Side-chain edits in a nanobody against a VapC toxin

The target was a bacterial PIN domain ribonuclease of the VapC toxin family: MTAVVDASAVMALMLGETGADTVAGIIRGSRMSAVNVSECCARGVERGASADAVLAILESYEITVVPFDLSYAIEAARLREPTRGQGASLGDRACLALARVQRLPMYTSDRRLADIDAGLAIDIRLIR

The binder started as this nanobody: QVQLQESGGGLVQPGGSLRLSCAASGFTFSDYVMSWVRQAPGEGREWVSDITREGGLKFYADSVKGRFTIARDNVKNTLYLLMDSLKSDDTAVYYCARQSSPIRVLSLNAYDHWGQGTQVTVSS

Structure prediction before any mutation:
Amino acid sequence: MTAVVDASAVMALMLGETGADTVAGIIRGSRMSAVNVSECCARGVERGASADAVLAILESYEITVVPFDLSYAIEAARLREPTRGQGASLGDRACLALARVQRLPMYTSDRRLADIDAGLAIDIRLIR
Amino acid sequence: QVQLQESGGGLVQPGGSLRLSCAASGFTFSDYVMSWVRQAPGEGREWVSDITREGGLKFYADSVKGRFTIARDNVKNTLYLLMDSLKSDDTAVYYCARQSSPIRVLSLNAYDHWGQGTQVTVSS
Repeated sequence: MTAVVDASAVMALMLGETGADTVAGIIRGSRMSAVNVSECCARGVERGASADAVLAILESYEITVVPFDLSYAIEAARLREPTRGQGASLGDRACLALARVQRLPMYTSDRRLADIDAGLAIDIRLIR
Repeated sequence: QVQLQESGGGLVQPGGSLRLSCAASGFTFSDYVMSWVRQAPGEGREWVSDITREGGLKFYADSVKGRFTIARDNVKNTLYLLMDSLKSDDTAVYYCARQSSPIRVLSLNAYDHWGQGTQVTVSS
């Protein structure tokens, strides 16, 4: 089954955090918005790695990158009001937009996102 | 100089099979995600299949899933597409393409080199 992952899920695998085993079980062939790829690279840079080194790790996981084009940008914008109560960032809404458009389950460590109304028809799964 | 050369196209009857090959040279073939993309007459380009660098994962468009098989031989620097149960809708020029990044990107804009294409015609 193909899944969508956000930066928090991928970082959990990369850093060996709680939930890493769940992510390891679904990461091969999973899809990730280019926005969330950027977030992963940035978090690695904050920890002293290069962006290229983080990207190489993502490649080793065999993640498929989905570009964040105009259609996904508009979808992410439409998600602003339904996710206002959870404080969803652009990165969160990029991941949600990908999951909704592609009708795929989304994996995250962010409990705020799990509270998003079932009316959005997005299958959100916590990794821990 | 990066070169991709397709071969194996031809005329077949519906239900027939073909095996396409793409000979790669001028780069380290095993460092790249490789793809088949097709273009039917009067249509835009349509992604068909991807294969990861070492062949561990293979991806297919819904329209060909279960009928087409992508494969690669990193010793011979050759990409393959085995096409079974061909239909008239499969008629197109088939291109071998290299992704610019070692990570798979779900976009036709991610290809930095294309072969010249090989014609597949399925005629009833």

The site spanned the target's strand residues R31 and T64 to V66, helical residues L58 to S60, and nearby loops. The binder's CDR3 loop lay along the strand at V65, while CDR2 met target R28 and E62. Numbering is sequential along each chain, not an antibody scheme. Nothing was measured; all structures and effects on binding were computed predictions.

We began with L to W at position 57 in CDR2, where leucine rested against target R28 and E62. This variant ranked far lower than the start. It could not be placed reliably on the target, perhaps because tryptophan was too bulky.

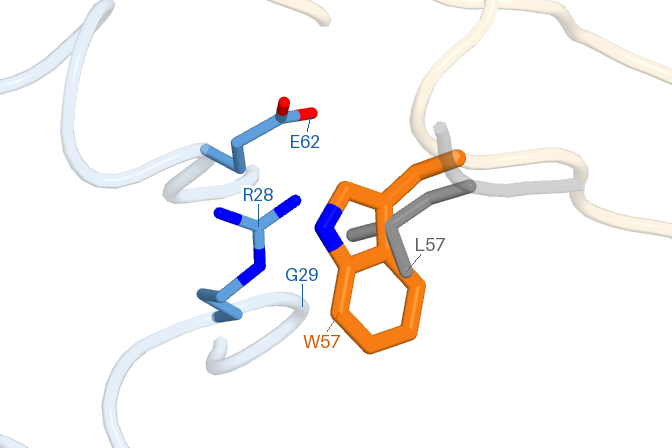
L to W at position 57, with the old side chain gray, the new one orange, and target R28, G29 and E62 blue. Each close-up shows one of several predicted models, with close polar atoms joined by dashes; only those that persist from model to model count as bonds in the text.

Next came P to K at position 102 in CDR3, where proline lay against target E59. The modelled interface improved, and the edit was kept. Lysine only grazed E59, so the benefit may have come from a loose attraction between opposite charges or a freer backbone.

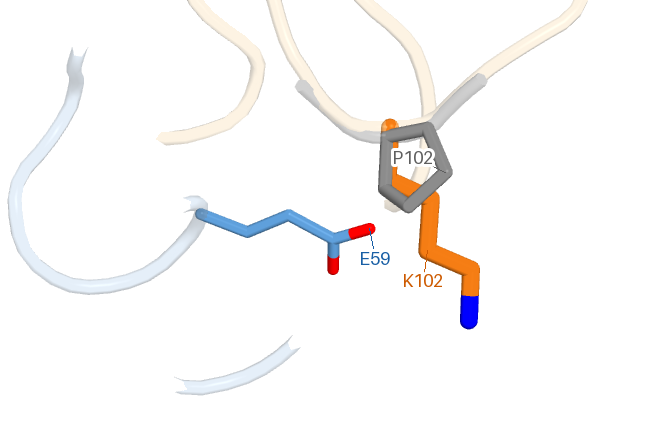
P to K at position 102, beside target E59.

Further along CDR3, S to I at position 107 replaced a serine that touched target P67. Against the best design so far, the variant ranked much lower. No dependable binding arrangement emerged, suggesting little room for a larger side chain.

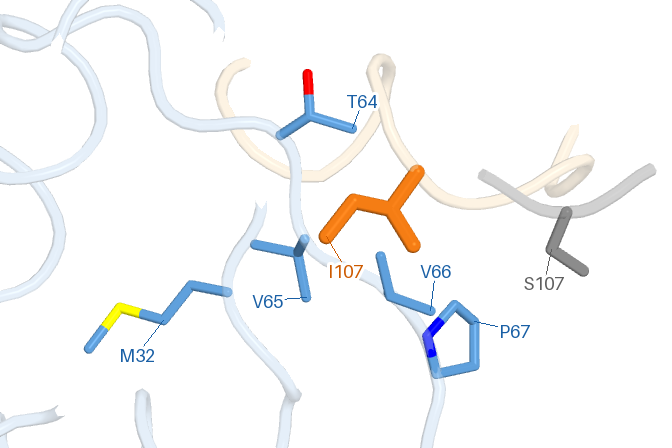
S to I at position 107, overlaid on the earlier pose, with target M32 and T64 to P67.

In CDR2, G to T at position 55 changed a residue with no consistent target contact. The variant ranked higher and became the best design so far. Threonine made no consistent contact either, although binder F59 now met target G29. It may have helped indirectly, by restricting a loop that glycine left flexible.

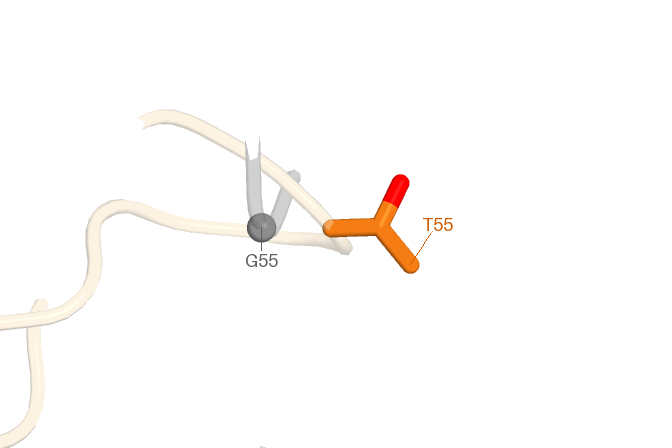
G to T at position 55, with no target residue near enough to draw.

The serine beside target P67 was then edited again, S to Y at position 107. The modelled interface deteriorated sharply. The binder shifted, tyrosine merely brushed target Q102, and binder F59 left target G29. As with isoleucine, size was the likely problem.

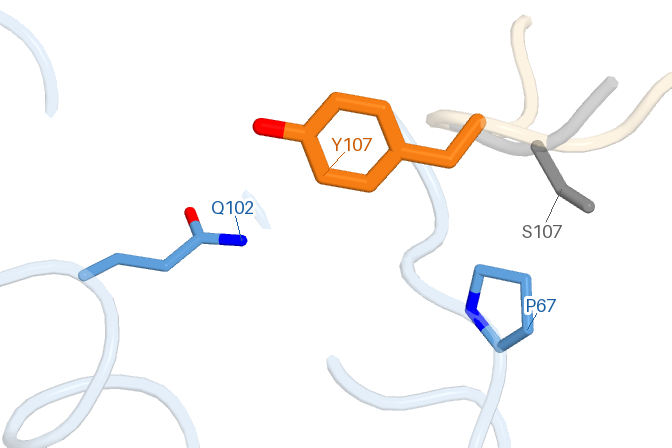
S to Y at position 107, with target P67 and Q102.

E to I at position 54 replaced a CDR2 glutamate that had no regular partner on the target. This variant ranked higher, and I54 was carried forward with K102 and T55. Isoleucine settled against target S60 and E62, with a backbone hydrogen bond to E62. Binder T55 now also touched E62 and formed hydrogen bonds with it. Removing a negative charge probably let the loop approach this acidic patch, while isoleucine supplied packing surface.

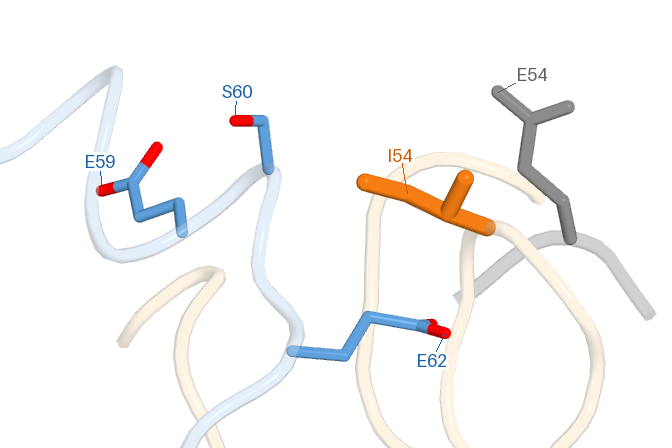
E to I at position 54, with the old binder overlaid on the new pose beside target E59, S60 and E62.

With R to W at position 104, we returned to CDR3. Arginine had touched and hydrogen-bonded to target T64 and paired backbones with V65, while sitting near the target's likewise positive R31. The variant ranked far lower and had no trustworthy placement. A rigid ring presumably could not replace arginine's flexible, polar reach.

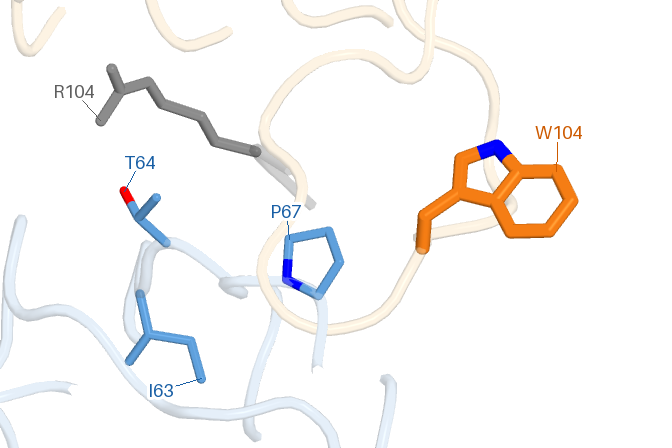
R to W at position 104, overlaid on the earlier pose, with target I63, T64 and P67.

I to K at position 54 exchanged the isoleucine lying against target S60 and E62. The modelled interface deteriorated. Lysine only skimmed target E59 and E62, and the backbone hydrogen bonds from binder positions 54 and 55 disappeared, though some contacts formed elsewhere, including binder R53 with target E59. Close packing apparently mattered more here than complementary charge.

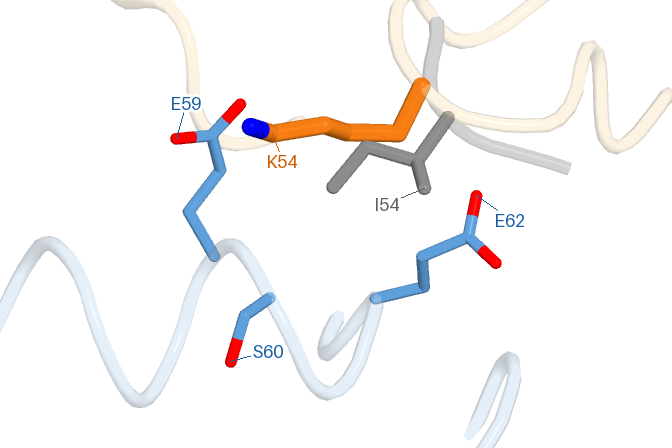
I to K at position 54, with target E59, S60 and E62.

Another variant carried I to K at position 103, where isoleucine nestled among target L58, E59, I63 and V65. It ranked far below the best design so far, with no reliable pose. Burying a charge in this largely hydrophobic spot between helix and strand was probably too costly.

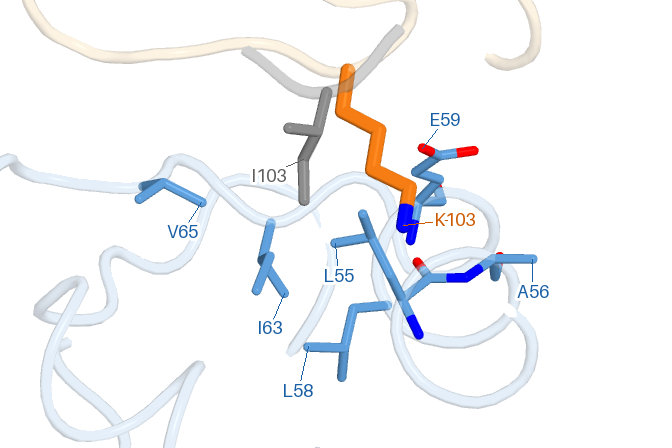
I to K at position 103, overlaid on the earlier pose, near target L58, E59, I63 and V65.

L to V at position 57 shortened a side chain that by now leaned only on target R28. The result ranked lower. Valine still reached R28, so the contacts did not explain the drop.

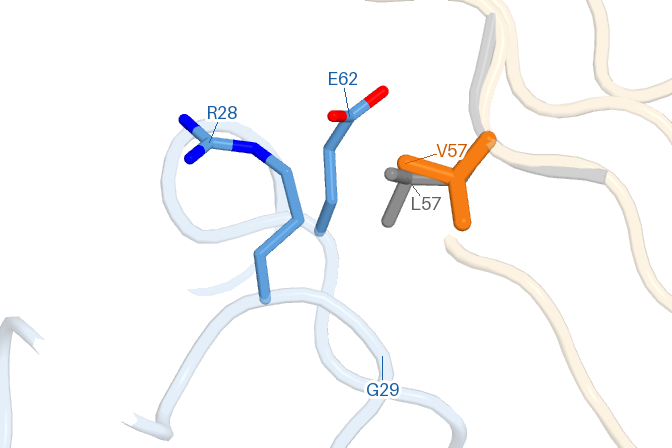
L to V at position 57, with target R28, G29 and E62.

I to G at position 54 removed the side chain that met target S60 and E62. A large deterioration of the modelled interface followed. Glycine held no lasting contact, and binder T55 lost its hold on E62, suggesting that isoleucine also positioned its neighbour.

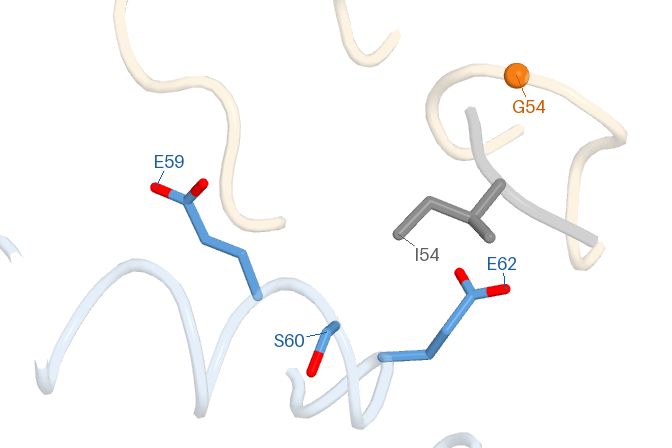
I to G at position 54, with target E59, S60 and E62.

Then came L to W at position 106, where leucine sat against target R31 and V66 and shared a backbone hydrogen bond with V65. This variant ranked lower. Tryptophan preserved those interactions and also reached target T64, so lost contacts were not the explanation; the larger ring may simply have fitted less comfortably.

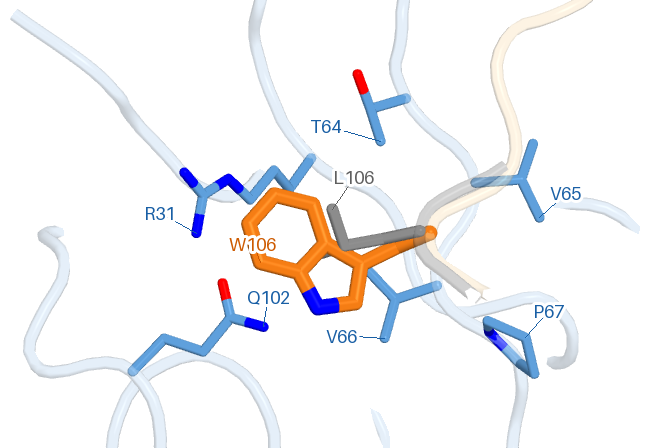
L to W at position 106, near target R31 and T64 to P67.

L to K at position 106 replaced that same leucine against target R31 and V66. Here the modelled interface deteriorated greatly. The backbone bond survived, but the side-chain packing vanished, as did that of binder T55 against target E62. Lysine's charge lay near target R31, probably adding repulsion to the loss of hydrophobic contact.

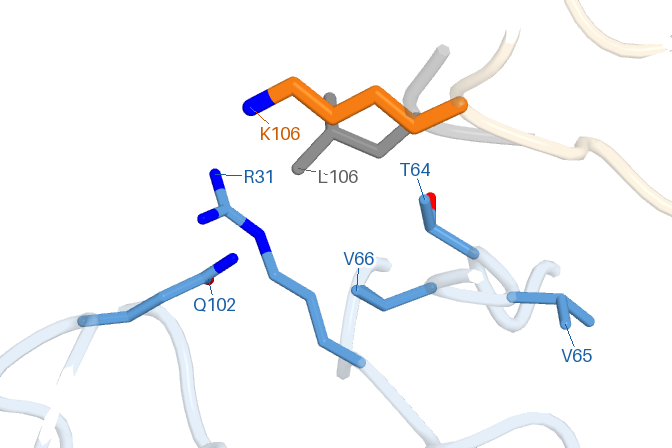
L to K at position 106, near target R31 and T64 to V66.

V to I at position 105 lengthened a side chain resting on target P67. The ranking was essentially unchanged, and valine stayed. Isoleucine touched the same proline, its extra carbon apparently adding little.

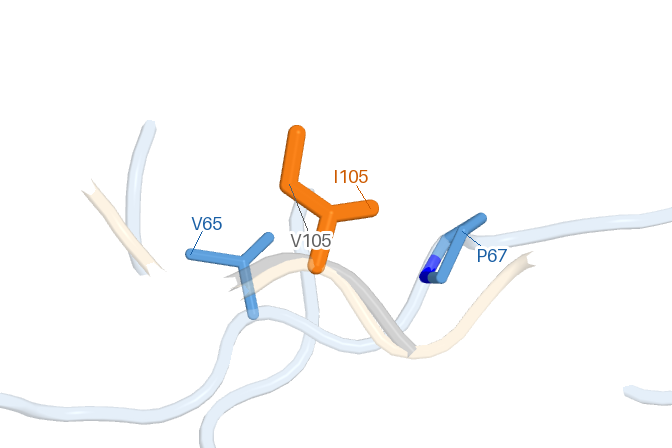
V to I at position 105, with target V65 and P67.

T to Y at position 55 replaced a threonine that touched target R28 and E62 and hydrogen-bonded to the latter. The variant ranked much lower. Tyrosine lay against target E59 and S60, with a backbone hydrogen bond to E59. Binder T52 switched from target E62 to E59, and binder I54 moved to target A56. The large ring seemed to pull CDR2 out of its network around E62.

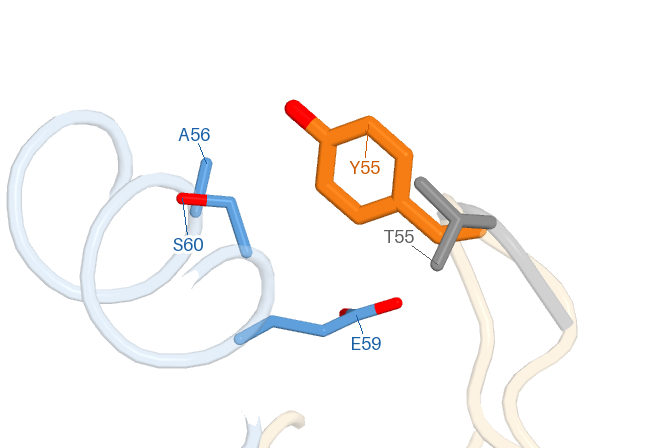
T to Y at position 55, with the old binder overlaid on the new pose beside target A56, E59 and S60.

L to P at position 106 altered the leucine that touched target R31 and V66 and paired backbones with V65. The modelled interface deteriorated severely, leaving no credible pose. Proline lacks a backbone amide hydrogen and constrains the chain, so it probably disrupted the pairing.

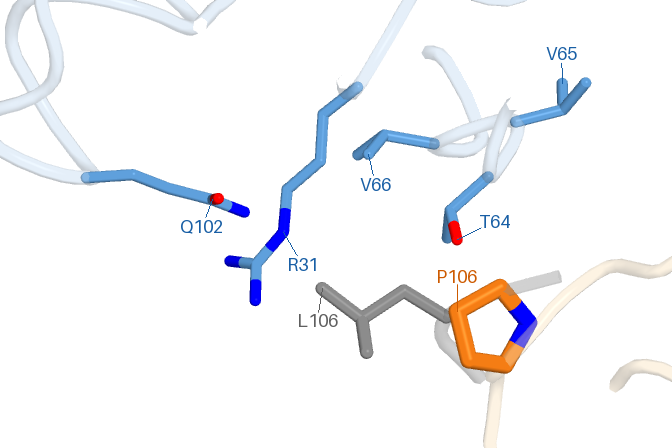
L to P at position 106, near target R31 and T64 to V66.

The best design overall combined P to K at position 102, G to T at position 55 and E to I at position 54. It ranked far higher than the start, with a confidently predicted interface.

Its sequence was: QVQLQESGGGLVQPGGSLRLSCAASGFTFSDYVMSWVRQAPGEGREWVSDITRITGLKFYADSVKGRFTIARDNVKNTLYLLMDSLKSDDTAVYYCARQSSKIRVLSLNAYDHWGQGTQVTVSS

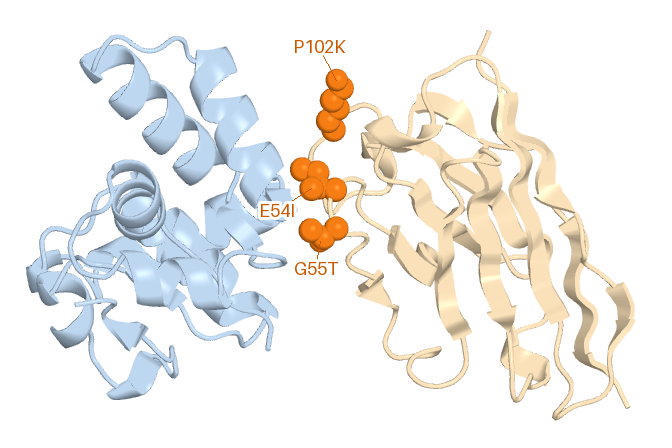
The final complex, with the target pale blue, the binder pale orange, and side chains differing from the start as orange spheres.

So what did this target want from a binder? In CDR3, the predictions favored backbone pairing of binder R104 and L106 with target V65, supported by hydrophobic isoleucine at 103, a long polar arginine at 104 and a medium-sized leucine at 106. Beside target P67, valine or isoleucine served at binder position 105, while 107 did best as a small serine. Lysine was preferred to proline at 102.

In CDR2, they favored hydrogen bonds from binder T52, I54 and T55 to target E62, with a hydrophobic side chain at 54, a compact polar one at 55 and leucine at 57. They argued against large aromatics at 55, 57, 104, 106 and 107, lysine at 54, 103 and 106, trimming the side chains at 54 and 57, and proline at 106, where the backbones paired.